The target is the regulatory protein GemA from Pseudomonadota: MTDRRRAMIGKLHVARQQIGMAEEDYRAMLARVGEGKTSSTTLTLPQLDRALAEMKRLGFVPKPPQKAGKRPTPTDERERYMAKVEALLADAGRPWEYADATAKRMYQIDKVAWLDLAQLRSLMVALEIEARRHGRGTEPWEK

The starting antibody Fv, numbered sequentially along each chain, is: VH: QVQLVQSGAEVKKPGASVKVSCKAFGYTFTSFMIHWVRQAPGQGLEWVGWIAPYSGKTNYAQKFQGRVTMTRDTSISTAYMELSRLRSDDTAVYYCARLNHWNLRLDIWGQGTMVTVSS VL: DIQMTQSPSSVSASVGDRVTIACRASESVRNFVNWYQQRPGKAPQLLIYAASKLQSGVPSRFSGSGSGTDFTLTINSLQPEDFATYYCQQMYSRRSTFGGGTKLEIK

Predicted complex (target, then binder):
């Protein structure tokens, strides 16, 4: 199953939940757009497009696409924060142990790796604020 | 390829000192801590300490305080462990290993250096 | 320092067996436990980190579990190359410590 197919099937599941469509109504809609098929996993890409269009007509408001088209997991977010911390340290010419010292000051936790996700995010933001004060890094405006 | 290459085997008398080297290849030496771990013949692994190559900061196991010194030369990507006032029970294979700070794991190990202390 | 108590100290098993090895910390180390394999005459090699995450290139017959103080390494369907010594390690305190090791021998 391609990544595009998986994403479209996932959107159908979100759409069904968003508009509160009953199981029998959902299967009937799939059968209409899929020439008798009652499972979204058996539809072709054009049939999936038609199913999504029908859900939009019924009131589904799709979320705007995320970058790369995938939903972040807690593990993905942790890796992203760790990577940003490394980038901020490299830009400042500081070793990882500077980040460990920052974790000690903020939370009395000796290693950044021991922080939970919220603590890690706060540490990343603290380093980003420091970088802006010294004219380092990207624009101060938030994404 | 990422690897750690250690200096060759050493034979020492009690009371002497030994300095083992650990040269890093294939990665930025100053970005990762180096841990030292030893293993006496027929025995388990024993943590000796670590060095942070960028700052030179160290942390040693209590039993080695006062006898071990860890240093590095960043210009040649090499860490060192020196153990002084050697005793026969210091006979062991000494390993260096790279710490991955993301997950606190020793992901790359040197081949080990046998140090034999005999009277 | 946090003590890591590993059991059993040795185990005899046959190819195809399932083996479990236990490791107990004297105080909570959360999930900061690593497992290493050491074949005779070789340096240790990392198998498992963060209690349960498989290092790249390690066969899926190895698995780890636990958090807090009690940890287990499991080897499903033993292979001839798995006869080695296994060590747990905590990475939660400033001074890391290893378990005493478990020697896995062919029956």

Every structure and outcome here is a computed prediction, with no experiment to confirm it.

The first mutant combines heavy Y54T and light Y92W, replacing tyrosines that rest on target Pro95 and Trp114, respectively. The prediction flags it as probably looser than the template, meaning the best design so far. No reliable pose emerges, so neither mutation can be singled out.

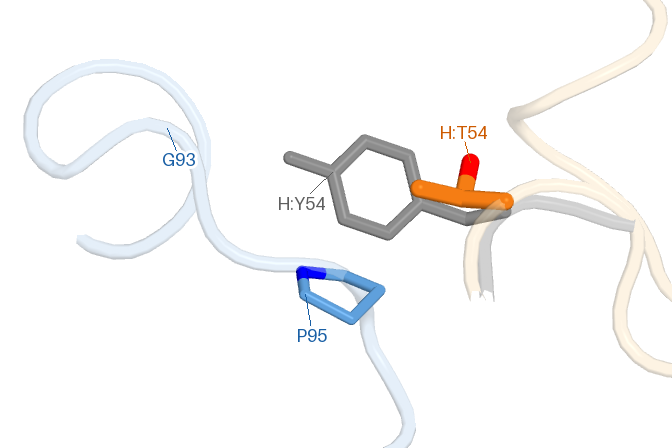
Heavy Y54T is shown near target Gly93 and Pro95, with the old side chain gray, the new one orange and target residues blue. Dashes in these pictures mark polar contacts in a single prediction; the description keeps to bonds found in a majority of the models.

Light M91E, Y92F and R94K come together. Met91 hydrogen-bonds through its backbone to target Trp114, Tyr92 lies against that ring, and Arg94 forms a salt bridge with target Asp110 near the like charge of Lys104. The set is predicted to benefit binding and becomes the template. The pose shifts, but the new residues make the same contacts, leaving the gain unexplained.

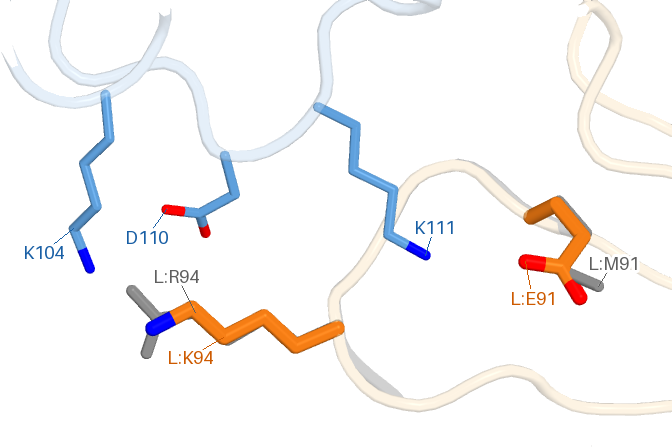
Light R94K and M91E are shown with target Lys104, Asp110 and Lys111.

Heavy F32N and R105Q replace residues without steady target contacts, while light F92W enlarges a ring touching target Trp114. Together they appear to impair predicted binding severely. The complex cannot be modelled with confidence, so the cause stays open.

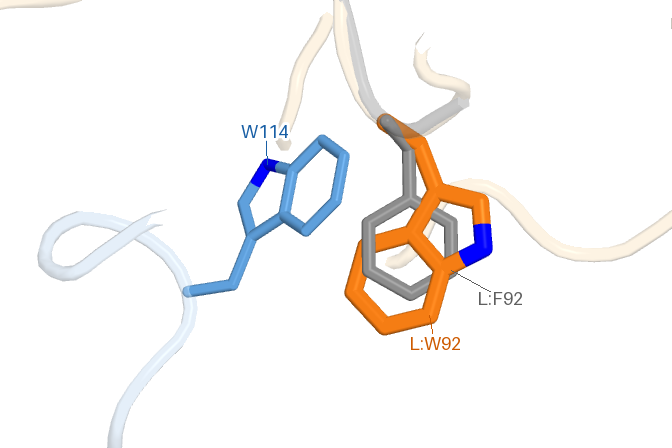
Light F92W is shown beside target Trp114.

Light E91M alone restores methionine where glutamate's backbone bonds to target Trp114. In the modelled complex, this mutant binds about as favorably as the template, which stays. That bond survives, as suits a main-chain contact, although the pose shifts and heavy Tyr54 loses a backbone hydrogen bond to target Glu97.

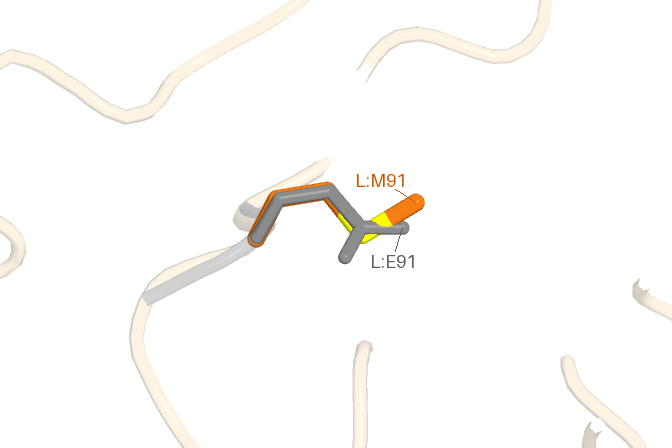
Light E91M is shown with no target residue close enough to draw.

Heavy M33E replaces a CDR-H1 methionine that only grazes target Lys111. The mutant shows improved predicted binding and becomes the template. Glu33 forms a salt bridge with that lysine, which probably outweighs both repulsion from nearby target Asp100 and the lost contact between heavy Trp102 and target Glu79.

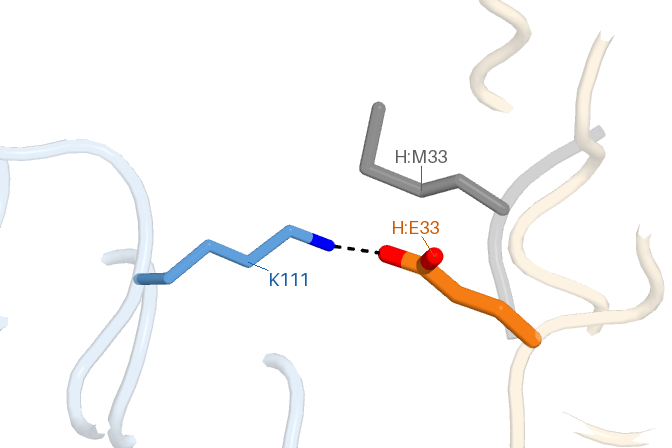
Heavy M33E is shown beside target Lys111.

Heavy A52S and N103D accompany light K53R. Ala52 sits against target Glu97, Asn103 has no steady partner, and Lys53 pairs with target Glu79. With these mutations, affinity is expected to stay put, and the template is retained. Ser52 hydrogen-bonds to target Glu97, Arg53 keeps the salt bridge, and Asp103 remains unengaged. The new hydrogen bond may merely repay the cost of displacing water.

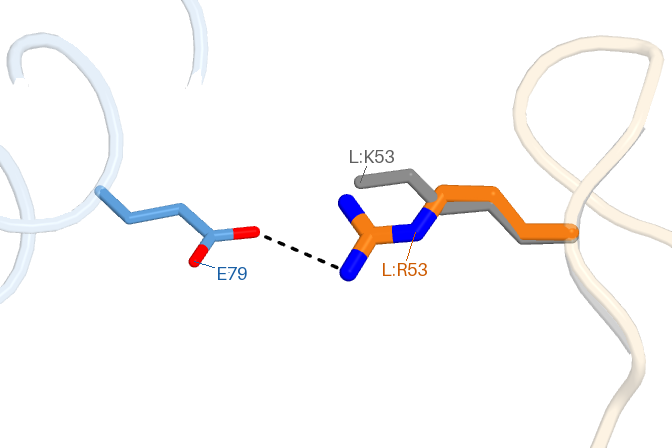
Light K53R is shown beside target Glu79.

Heavy Y27M joins light F32R and E91Y. Tyr27 touches target Gly20, light Phe32 covers target Ala113 and Trp114, and Glu91 makes its backbone bond to that tryptophan. Modelling flags the mutant as probably far looser than the template. In a shifted pose, Met27 disengages, Arg32 retains only target Trp114, and Tyr91 scarcely reaches it. Light Arg30 and Phe92 also lose their hold on it, suggesting that the whole patch is disturbed.

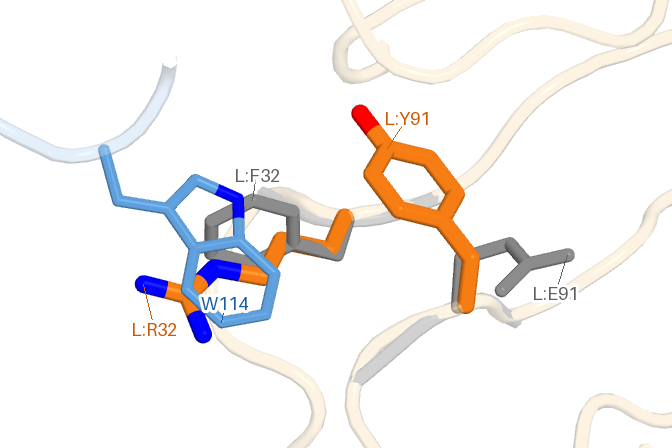
Light F32R and E91Y are shown with target Trp114.

Heavy H101Y and L104F come with light K94V. His101 hydrogen-bonds to target Glu86 and leans on Trp96; Leu104 nestles against target Lys111, Ala113 and Trp114; Lys94 here just brushes target Trp114. The combination is predicted to be highly detrimental. No dependable pose is available, though the larger rings may crowd CDR-H3 against the target.

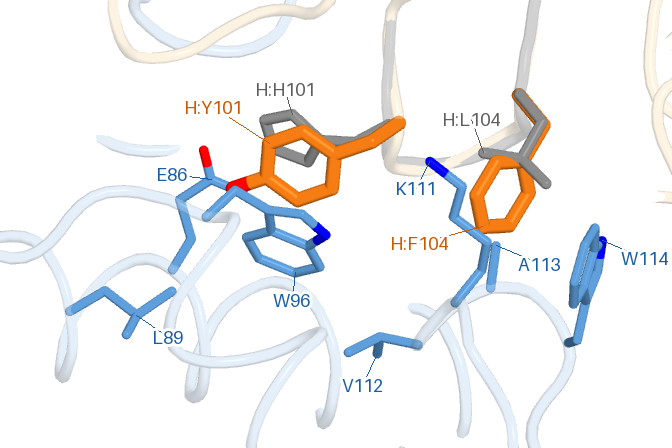
Heavy H101Y and L104F are shown amid target Glu86, Trp96, Lys111, Ala113 and Trp114.

Light F92W and S93I alter CDR-L3, where Phe92 rests on target Trp114 and Ser93 grazes it. The pair appears to impair computed binding. Both new side chains lie against that tryptophan, but the pose shifts, perhaps to accommodate their bulk. Added contact need not mean a better fit.

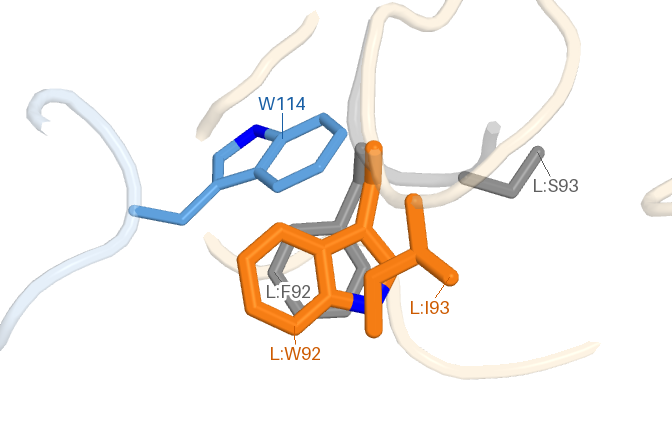
Light F92W and S93I are shown beside target Trp114.

Light E91M and F92Y change the residues meeting target Trp114 through a backbone bond and a ring, respectively. In the modelled complex, this mutant binds more favorably than the template and replaces it. Both contacts persist in a shifted pose. Since E91M alone is neutral in an earlier template, Tyr92 or the pairing may matter, but the contacts do not show how.

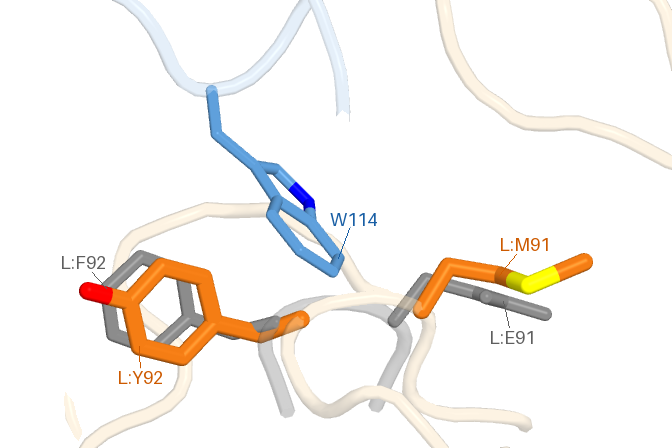
Light E91M and F92Y are shown with target Trp114.

Light S93G removes a side chain at the fringe of target Trp114. The mutant shows essentially unchanged predicted binding and is not carried forward. Glycine makes the same glancing contact, so the serine side chain probably contributes little.

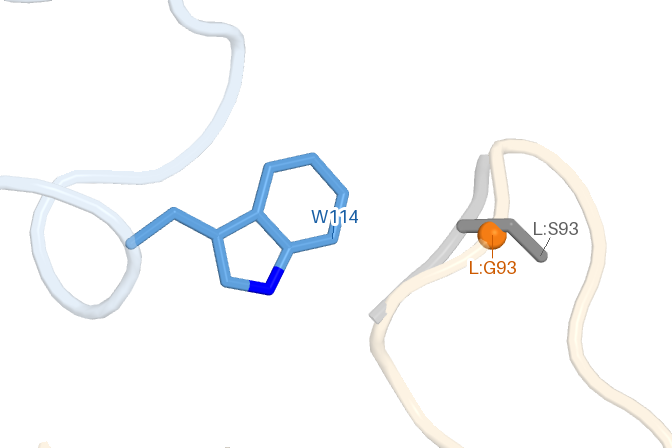
Light S93G is shown near target Trp114.

Heavy L104T and light F32G shrink two hydrophobic residues covering target Ala113 and Trp114, with the leucine also reaching Lys111. With both mutations, affinity is expected to fall sharply. Thr104 hydrogen-bonds to target Trp114 and still touches it and Lys111, but leaves Ala113, while Gly32 has no steady contact. A hydrogen bond apparently cannot replace so much nonpolar surface.

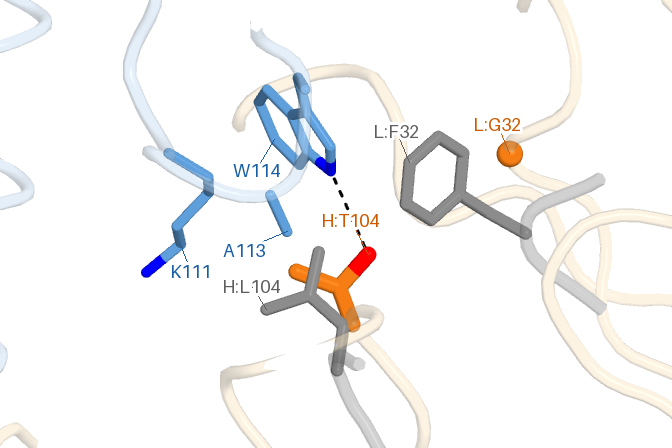
Heavy L104T and light F32G are shown with target Lys111, Ala113 and Trp114.

Heavy F32H and W102R accompany light Y92F. In this template, heavy Phe32 touches target Trp96, Trp102 spans target Glu79, Met82, Ala83 and Glu86, and Tyr92 meets target Trp114. The prediction flags the mutant as probably indistinguishable from the template, which stays. His32 disengages, Phe92 keeps its contact, and Arg102 lies along target Met82 and Ala83 while pairing with Glu86. That salt bridge may offset the lost packing.

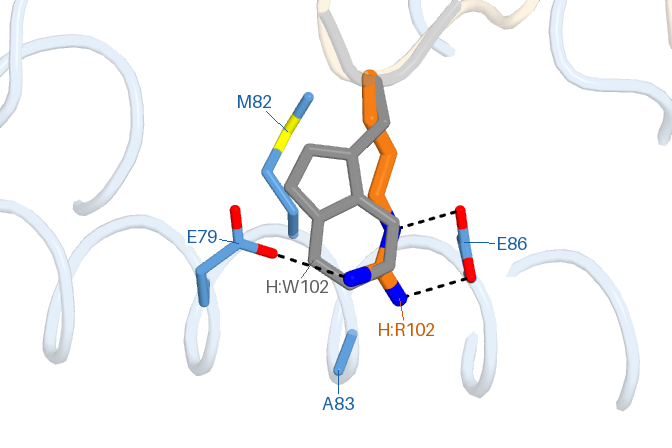
Heavy W102R is shown with target Glu79, Met82, Ala83 and Glu86.

Heavy S31F and A52K join light F32R. Ser31 bonds backbone to backbone with target Trp96, Ala52 abuts target Glu97, and light Phe32 covers target Ala113 and Trp114. Relative to the template, the set is predicted to be strongly detrimental. Phe31 keeps the bond and adds contact with target Gly93, Arg94 and Pro95, but Lys52 brings positive charge near target Lys111. Arg32 leaves target Ala113, and light Arg30, Met91 and Tyr92 lose their contacts with target Trp114. Repulsion and the loosened light chain could both contribute.

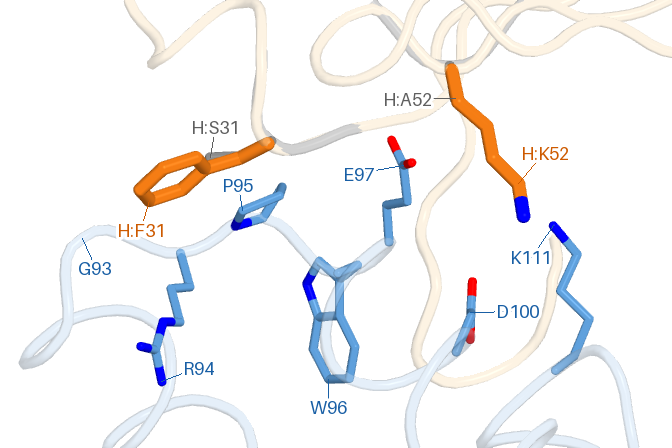
Heavy S31F and A52K are shown with target Gly93 through Glu97, Asp100 and Lys111.

Heavy H101A truncates a histidine that leans on target Trp96 and, in this template, hydrogen-bonds to target Asp100. The mutation appears to impair predicted binding greatly. Alanine still touches the tryptophan, but the hydrogen bond disappears and the pose shifts. Histidine probably anchors CDR-H3 by offering both a compact ring and a polar group.

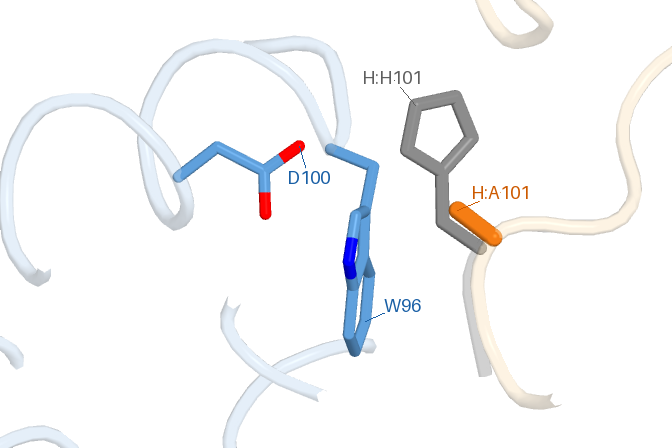
Heavy H101A is shown with target Trp96 and Asp100.

Heavy W102L comes with light Y92S and K94R. Trp102 lies along the target helix from Glu79 to Glu86, Tyr92 rests on target Trp114, and Lys94 pairs with target Asp110. In the modelled complex, this mutant binds more favorably and becomes the template. Leu102 fits against target Met82, Glu86 and Trp96, Ser92 only skims target Trp114, and Arg94 keeps the salt bridge. Heavy Tyr54 also gains contact with target Glu97. Leucine may seat the heavy chain better, though its effect is not isolated.

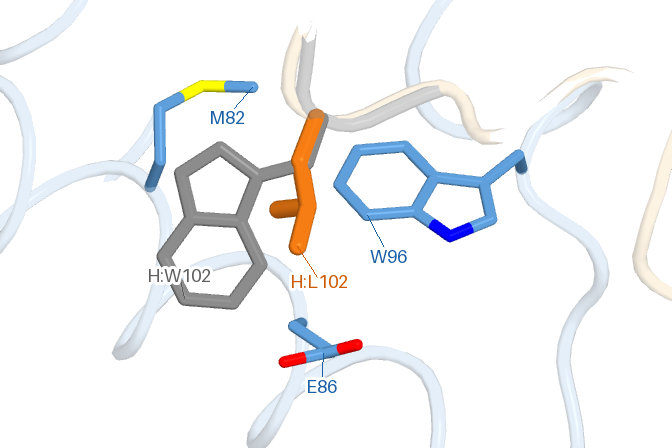
Heavy W102L is shown with target Met82, Glu86 and Trp96.

Heavy S31K and L102R join light F32L. Ser31 holds the backbone of target Trp96, Leu102 touches target Met82, Glu86 and Trp96, and light Phe32 covers target Ala113 and Trp114. The mutant shows greatly reduced predicted binding. Arg102 forms salt bridges with target Glu79 and Glu86, but Lys31 and Leu32 make only glancing contacts, and heavy Phe32, Tyr54 and Leu104 each lose some packing. The charge pairs seem unable to cover such widespread losses.

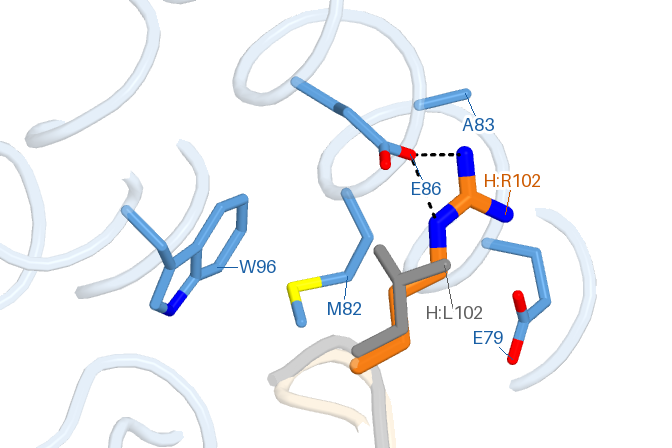
Heavy L102R is shown with target Glu79, Met82, Ala83, Glu86 and Trp96.

The best design overall differs from the start by heavy M33E, heavy W102L and light Y92S. It has a confidently modelled interface and is predicted to bind far better than the start: VH: QVQLVQSGAEVKKPGASVKVSCKAFGYTFTSFEIHWVRQAPGQGLEWVGWIAPYSGKTNYAQKFQGRVTMTRDTSISTAYMELSRLRSDDTAVYYCARLNHLNLRLDIWGQGTMVTVSS VL: DIQMTQSPSSVSASVGDRVTIACRASESVRNFVNWYQQRPGKAPQLLIYAASKLQSGVPSRFSGSGSGTDFTLTINSLQPEDFATYYCQQMSSRRSTFGGGTKLEIK

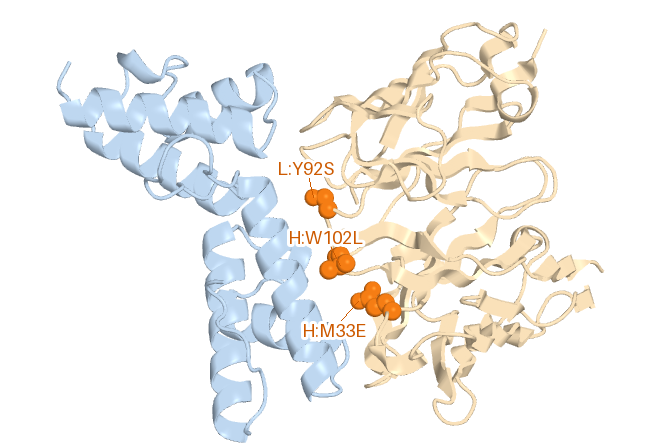
The final complex shows the target in pale blue and the binder in pale orange, with side chains that differ from the start as orange spheres.

The predictions favor a binder built around the target's Trp96 and Trp114. Target Trp96 is met by heavy His101, heavy Phe32 and the backbone of heavy Ser31, with the histidine best supported by a single mutation. Alongside, heavy Ala52, Tyr54 and Ser55 engage target Glu97. Target Ala113 and Trp114 favor hydrophobic cover from heavy Leu104 and light Phe32, backed by hydrogen bonds from light Arg30 and the light Met91 backbone.

The clearest favorable charge is glutamate at heavy 33, facing target Lys111. Either lysine or arginine serves at light 53 and 94, opposite target Glu79 and Asp110. Heavy 102 accepts varied side chains, with leucine in the best design, and light 92 needs no ring.

The predictions disfavor trimming heavy His101 to alanine. They also disfavor every mutant that replaces light Phe32 or heavy Leu104, puts tryptophan at light 92, or adds a large side chain at heavy 31 or 52, although these changes occur only in combinations. In general, they favor new polar contacts that leave the packing around both target tryptophans intact.